# Substitutions in an antibody Fv against a fungal carrier domain

The antibody Fv covers a mostly helical patch of hydrophobic and polar side chains on the carrier domain of nonribosomal peptide synthetase 4 from *Gibberella zeae*. Every binding outcome here, like every structure, comes from prediction rather than measurement.

Target sequence: APASDMEKQLASMWAHVLNVDANTIGVEDHFFRLGGDSIAAMQLVTLARKSNINLTVTGVFQKGSLLDMAQSALPLS

Starting design: VH: EVKLVESGGDLVKPGGSLKLSCAASGFTFSSYNMSWVRQTPDKRLEWVATIKDDGSETYYPDSVKGRFTISRDNAKNTLYLQIDSLKSEDTAIYFCARVFDDVGFDYWGQGTSVTVSS VL: DIVMTQSPATLSVTPGDRVSLSCRASQTGIMLVHWYQQKSHESPRLLIKFNKVLESGIPSRFSGSGSGSDFTLSINSVEPEDVGVYYCQNAIEYPITFGGGTKLEIK

Structure prediction before any mutation:
Amino acid sequence: APASDMEKQLASMWAHVLNVDANTIGVEDHFFRLGGDSIAAMQLVTLARKSNINLTVTGVFQKGSLLDMAQSALPLS
Amino acid sequence: EVKLVESGGDLVKPGGSLKLSCAASGFTFSSYNMSWVRQTPDKRLEWVATIKDDGSETYYPDSVKGRFTISRDNAKNTLYLQIDSLKSEDTAIYFCARVFDDVGFDYWGQGTSVTVSS
Amino acid sequence: DIVMTQSPATLSVTPGDRVSLSCRASQTGIMLVHWYQQKSHESPRLLIKFNKVLESGIPSRFSGSGSGSDFTLSINSVEPEDVGVYYCQNAIEYPITFGGGTKLEIK
């Protein structure tokens, strides 16, 4: 189950983009195994930008699990 | 209109040095990572350097690491490539390119020609 | 380093033909690929990004497909202005690498 604020935000965005129930998304689920593709990844990045979450399509492909994607989306410091 | 104009290409001897420039206009230069990509005489494309929008990080392939230095001046909207210890395999047309999504190139300049010859 | 292998090296076609240009990555993991077109005496131009998304201003006769390590650029009905060299690019990891190109020419 998602635990961090970023994981919860991304799970909600995944649910919207993939048209699935957010409650069914676990931290080790993979965006592309749940039906994501490059178009869905672009939609996810656009949605993330509206919430000031720094995500790129390349990043989604590199870090496709919810856990990994949430870690990669955190601001650089 | 996005515009990238390279300059500084020349005929140079092996072991020599050269500094290339790329003048950018038509977009907010300081908001984009920038790259140099070269095209060798056999028409192959080779990425040679990337610099972050704020200049904080630079990236190079092993073939040029230690010899090439990418830099930028955001106040002058200019990208640079310092090329040291030139080798014959560095002969190429050098393109300035604007980066999208970390590793893609959505705008390219016209290129500047570098020839390394004895 | 990911090697991008394009085939054929040269493709000679008649206007109106449907053509397919192949790009194969040396790794078997998840790949992301961009495609570029370079016409004679011009700079490369972004054609297709993220495997299959057409760049703004690119004619709809161009399309991208593929998954795994195998990717295809298709031109539904070749036009004379499509003559040039087409490059695929590894977009998944550093170092950034390009295929050797496929030259498209008209018979």

Numbering is sequential along each chain. At the start, heavy-chain CDR-H3 meets target T56, V57 and T58. Light-chain CDR-L1 and CDR-L3 gather around target F61, while CDR-L2 covers target D37, S38, I39 and M42. Each candidate is built on, and compared with, the running best.

## 1. Light-chain L32F

Light-chain L32 in CDR-L1 rests against target V57, T58 and F61. The predicted binding outlook for L32F is strongly negative. The complex cannot be modelled reliably, possibly because the rigid ring is too large for the space leucine fills. The starting design stays.

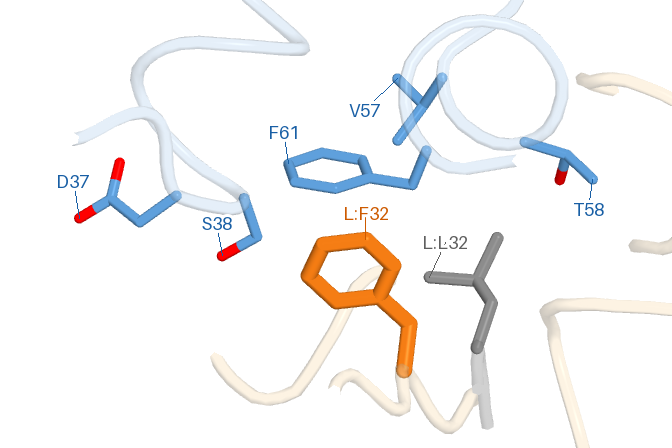
Light-chain L32F near target V57, T58 and F61, with the old side chain gray, the new one orange and target residues blue. These views use one predicted model apiece and draw its polar contacts as dashes; the description keeps to bonds found in a majority of the models.

## 2. Heavy-chain V103S

Heavy-chain V103 in CDR-H3 only grazes target T58. The V103S change helps predicted binding. Serine sits against T58 and hydrogen-bonds to it, which probably suits the threonine hydroxyl better than valine does. Heavy-chain D102 loses its hold on target T56, and light-chain L32 its packing with target V57. This candidate becomes the running best.

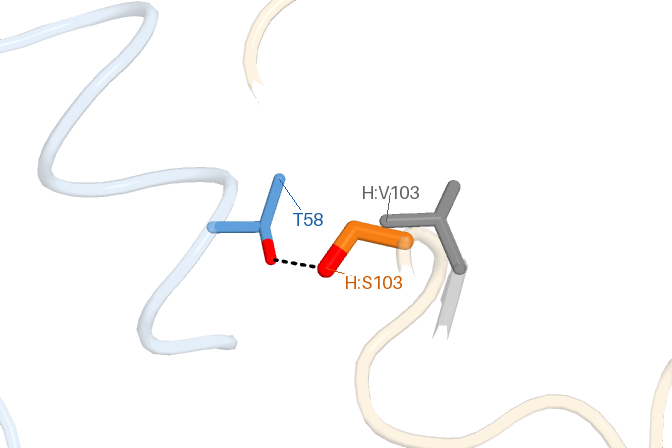
Heavy-chain V103S beside target T58.

## 3. Light-chain M31V and F50M

Light-chain M31 lightly brushes target F61, while light-chain F50 in CDR-L2 lies against target M42 and V57 and makes a backbone hydrogen bond to S38. For the M31V and F50M variant, predicted affinity falls sharply. No dependable pose emerges. Losing the aromatic ring may matter, but the two effects cannot be separated, and neither substitution is kept.

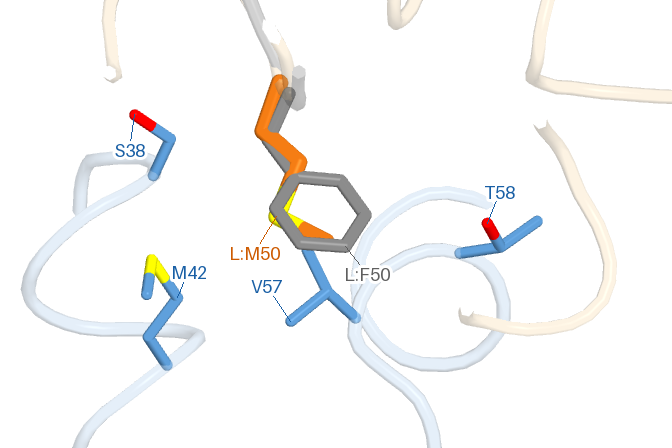
Light-chain F50M with target S38, M42, V57 and T58.

## 4. Heavy-chain S103N and light-chain L32Y

Heavy-chain S103 hydrogen-bonds to target T58, and light-chain L32 contacts target T58 and F61. On this prediction, S103N with L32Y would make binding much weaker. The placement of the Fv is uncertain. Crowding by a ring at position 32 would agree with candidate 1, although asparagine may contribute. Both are dropped.

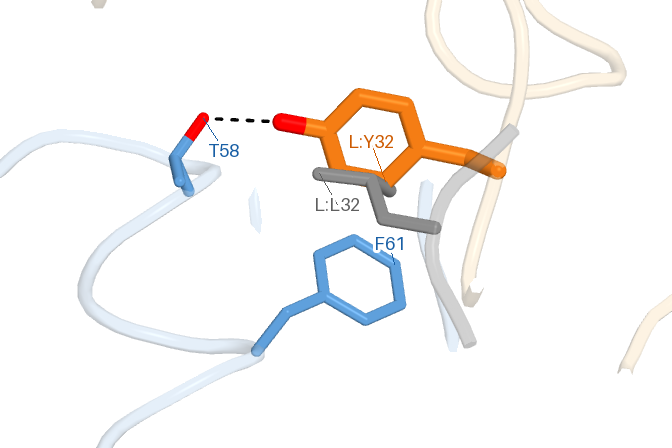
Light-chain L32Y with target T58 and F61.

## 5. Light-chain F50Y and N51V

Light-chain F50 contacts target S38, M42 and V57, and its neighbour N51 skims target F61. The computed outlook for F50Y with N51V is strongly negative. Tyrosine preserves the contacts of phenylalanine, while valine makes no consistent contact. These small differences do not explain the decline, and the pair is discarded.

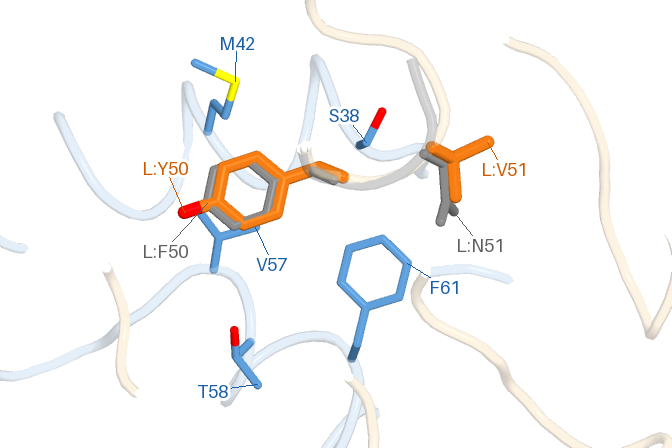
Light-chain F50Y and N51V near target S38, M42, V57 and F61.

## 6. Light-chain A91K

Light-chain A91 in CDR-L3 has only marginal contact with target T58. The A91K change severely hurts predicted binding. Lysine engages T58 no further. Light-chain L32 regains target V57, but packing is lost between heavy-chain S103 and target T58, and between light-chain I92 and target F61. The long, charged side chain may unsettle its neighbours, and alanine stays.

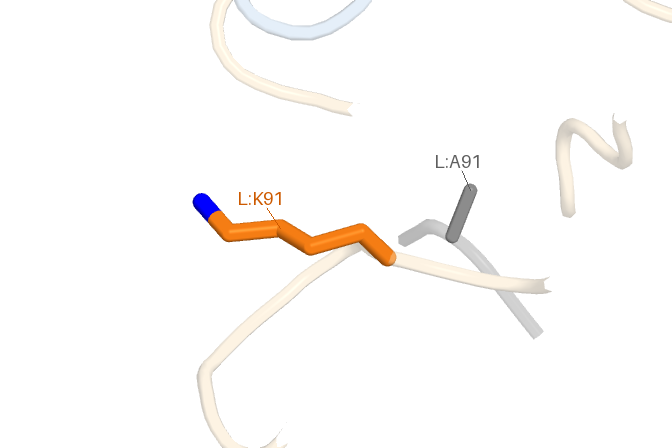
Light-chain A91K, with no target residue near enough to be drawn.

## 7. Heavy-chain D102L

In the running best, heavy-chain D102 just reaches target T56. For the D102L variant, predicted affinity falls. Leucine lies against target T56 and T58, while heavy-chain S103 loses its hydrogen bond and packing with T58. A nonpolar side chain may be a poor partner for these two hydroxyl-bearing residues. Aspartate is retained.

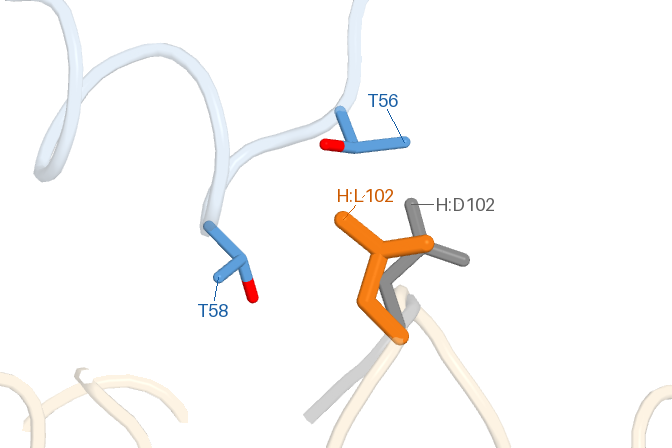
Heavy-chain D102L with target T56 and T58.

## 8. Light-chain I30L

Light-chain I30 in CDR-L1 leans on target F61. On this prediction, I30L would leave binding about the same. Leucine keeps F61 and adds target F32, while light-chain I92 loses packing with target Q62. The gain and loss plausibly cancel, and the running best is unchanged.

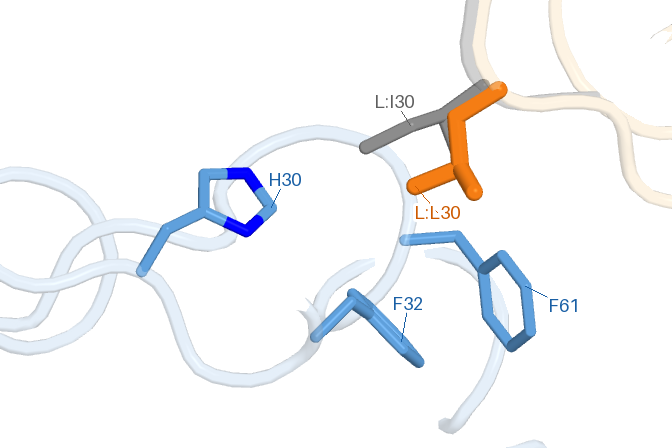
Light-chain I30L with target H30, F32 and F61.

## 9. Heavy-chain D102E and F105M

Heavy-chain D102 grazes target T56, and F105 in the same loop has no stable target contact. The predicted binding outlook for D102E with F105M is positive. Glutamate hydrogen-bonds to T56 and rests against T56 and T58, and light-chain K52 gains packing with target D37. Heavy-chain S103 gives up its T58 contacts, and heavy-chain D101 loses the bond from its own backbone to T58.

The extra methylene probably brings the carboxylate within reach of T56, although an indirect effect of methionine cannot be excluded. Both substitutions are carried forward.

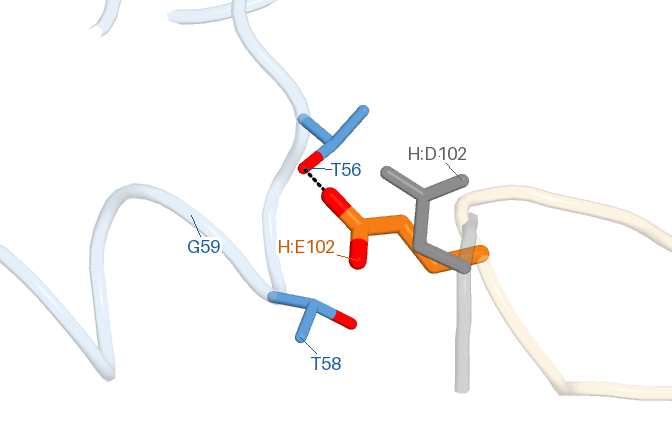
Heavy-chain D102E with target T56, T58 and G59.

## 10. Light-chain K49Y

Light-chain K49, a framework residue next to CDR-L2, makes glancing contact with target M42. The K49Y change greatly hurts modelled binding. Tyrosine settles against M42 with no contact lost elsewhere, so the contacts leave the result unexplained. Lysine stays.

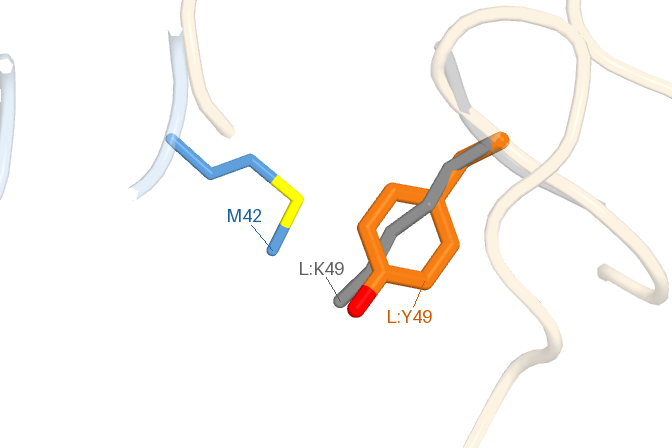
Light-chain K49Y beside target M42.

## 11. Heavy-chain D101L and light-chain I30L

Heavy-chain D101 sits against target T56 and V57 and hydrogen-bonds to the backbone of V57 and T58 and to the T58 side chain. Light-chain I30 contacts target F61. For the D101L and I30L variant, expected affinity drops steeply, and no reliable complex forms in the model. Because I30L alone is roughly neutral in candidate 8, the likelier cause is D101L, whose side chain cannot accept hydrogen bonds. Neither is kept.

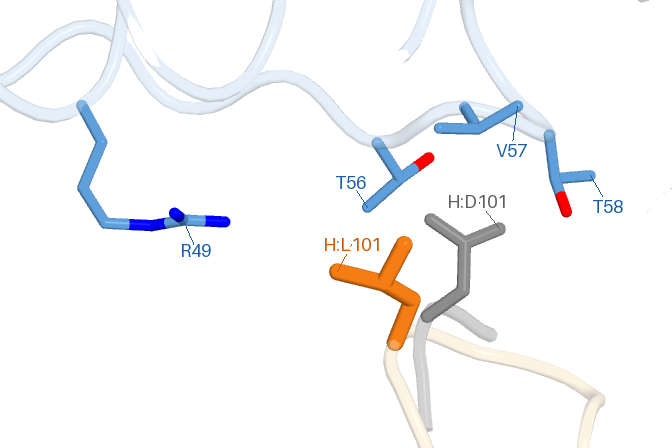
Heavy-chain D101L laid onto the earlier design's pose, near target T56, V57 and T58.

## 12. Heavy-chain E102I and light-chain I92V

Heavy-chain E102 hydrogen-bonds to target T56 and touches T58. Light-chain I92 in CDR-L3 contacts target F61 and Q62, with a backbone hydrogen bond to the latter. On this prediction, E102I with I92V would make binding far weaker. The pose is unresolved. Either the missing carboxylate or the shorter side chain at position 92 could be responsible, and both substitutions are dropped.

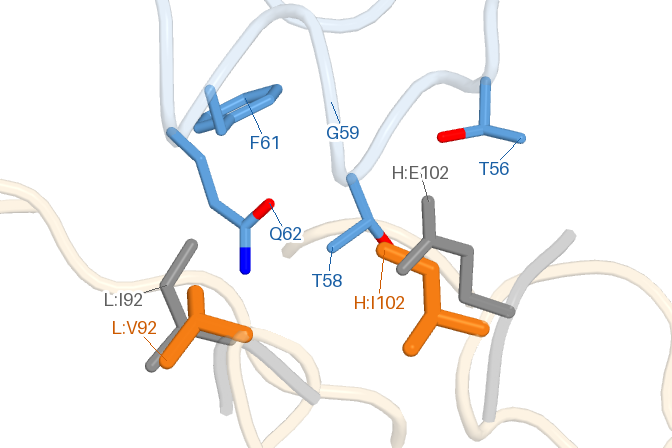
Heavy-chain E102I and light-chain I92V overlaid on the earlier design's pose, with target T56, T58, F61 and Q62.

## 13. Light-chain I30L and F50L

Light-chain I30 meets target F61, and light-chain F50 covers target M42 and V57. The modelled outlook for I30L with F50L is negative. Leucine at position 50 keeps the same partners, while leucine at position 30 trades target F61 for target F32. Reduced coverage of F61, or a smaller surface against M42, may account for the loss. The running best stands.

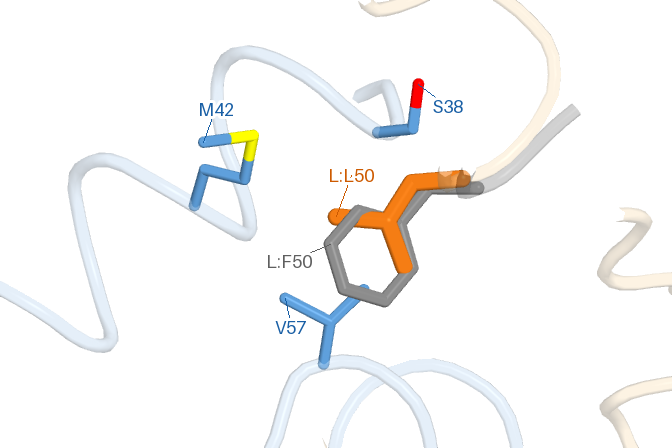
Light-chain F50L with target S38, M42 and V57.

## 14. Light-chain L32T and F50L

Light-chain L32 lies against target T58 and F61, and light-chain F50 against target M42 and V57. The combined L32T and F50L change badly hurts predicted binding and yields no trustworthy pose. The decline exceeds that of candidate 13, which shares F50L, suggesting that the smaller, polar threonine replaces leucine poorly. Neither substitution is retained.

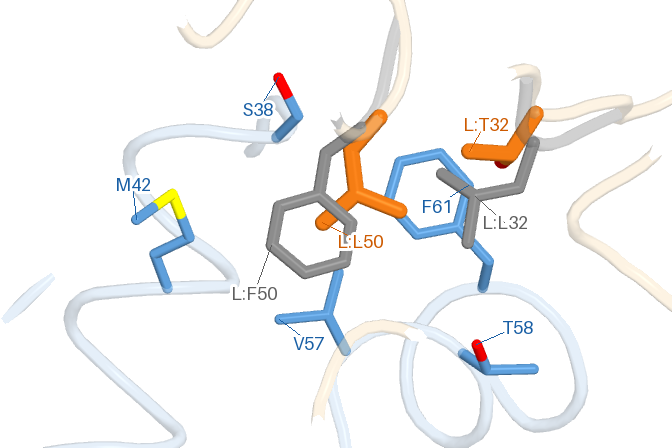
Light-chain L32T and F50L placed on the earlier design's pose, with target M42, V57, T58 and F61.

## 15. Heavy-chain D101Y and light-chain I92T

Heavy-chain D101 bonds to the target backbone at V57 and T58, and light-chain I92 contacts target F61 and Q62. For the D101Y and I92T variant, computed affinity falls far below the running best. The Fv cannot be placed with confidence. As in candidate 11, removing the aspartate is a plausible cause, though I92T also reduces hydrophobic surface. Both are discarded.

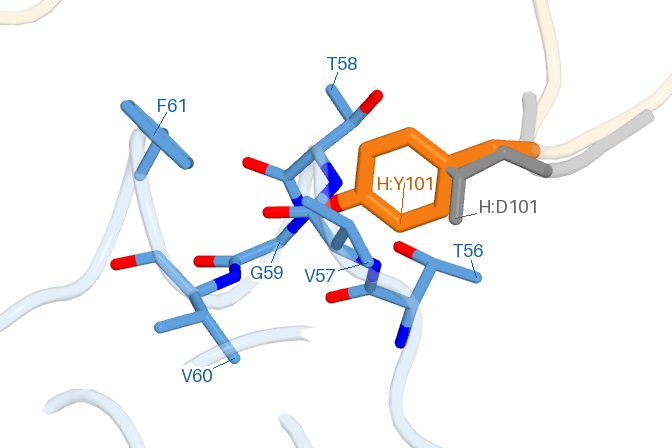
Heavy-chain D101Y superimposed on the earlier design's pose, near target T56, V57, T58 and F61.

## 16. Light-chain K52T

Light-chain K52 in CDR-L2 rests on target D37 and I39 and forms a salt bridge with D37. On this prediction, K52T would make binding stronger. Threonine only brushes target S38, and light-chain I92 loses packing with target F61, but light-chain V53 now lies against target I39. The shorter side chain may permit hydrophobic contact worth more than the salt bridge. This candidate becomes the running best.

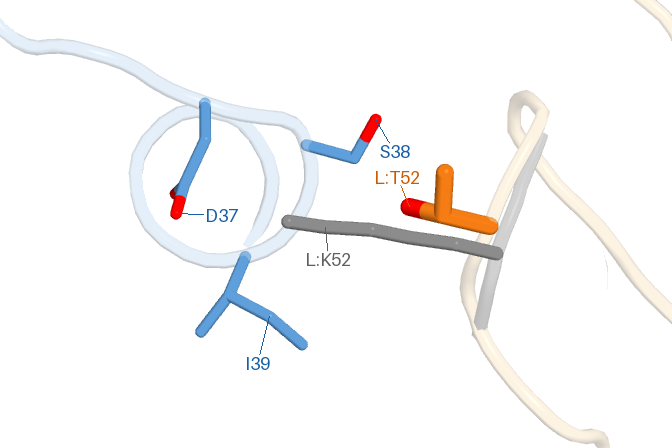
Light-chain K52T with target D37, S38 and I39.

## 17. Heavy-chain E102H

Heavy-chain E102 contacts target T56 and T58 and hydrogen-bonds to T56. The predicted outlook for E102H is strongly negative, with no credible pose. A bulky, mostly neutral ring probably cannot stand in for a carboxylate, consistent with the leucine and isoleucine variants here. Glutamate stays.

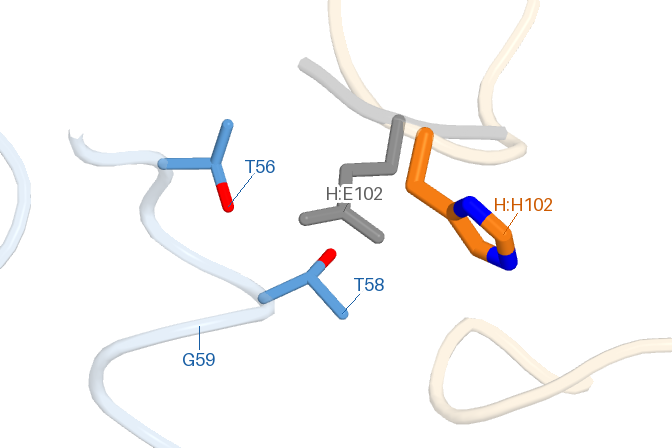
Heavy-chain E102H laid onto the earlier design's pose, with target T56, T58 and G59.

## The final design and what the target favors

Candidate 16 is the best overall, carrying heavy-chain D102E, V103S and F105M and light-chain K52T. It is predicted to bind far better than the starting design, and its interface is modelled with moderate confidence.

Final design: VH: EVKLVESGGDLVKPGGSLKLSCAASGFTFSSYNMSWVRQTPDKRLEWVATIKDDGSETYYPDSVKGRFTISRDNAKNTLYLQIDSLKSEDTAIYFCARVFDESGMDYWGQGTSVTVSS VL: DIVMTQSPATLSVTPGDRVSLSCRASQTGIMLVHWYQQKSHESPRLLIKFNTVLESGIPSRFSGSGSGSDFTLSINSVEPEDVGVYYCQNAIEYPITFGGGTKLEIK

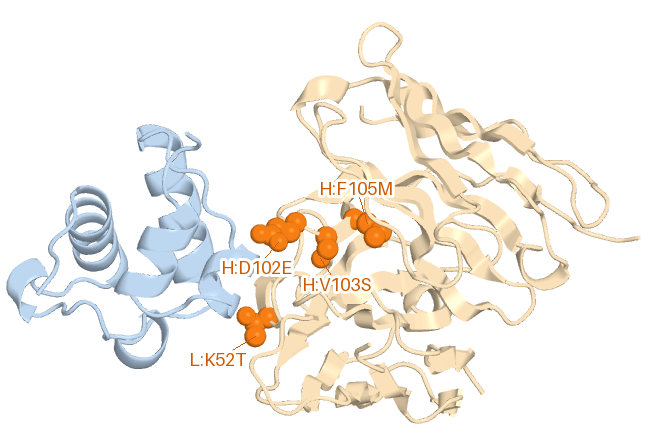
The final complex, with the target pale blue, the binder pale orange and side chains that differ from the start as orange spheres.

The predictions favor a polar CDR-H3 against target T56, V57 and T58. Heavy-chain position 101 is best as aspartate, bonding to the target backbone, and 102 as an acidic residue, with glutamate tested only alongside F105M. Serine is preferred to valine at 103, although its hydrogen bond does not persist in the final design.

On the light chain, they favor hydrophobic side chains of suitable size: aliphatic I30 and L32 against target F61, aromatic F50 against target M42 and V57, V53 against target I39 and M42, and I92 against target Q62. Threonine at 52 and alanine at 91 each fare better than lysine.

The predictions disfavor aromatic rings at light-chain 32, tyrosine at light-chain 49 and loss of either CDR-H3 carboxylate at the interface. Every candidate replacing light-chain F50 also fares worse, though each carries a second substitution. On this surface, an added contact does not guarantee better predicted binding, and a salt bridge can be dispensable.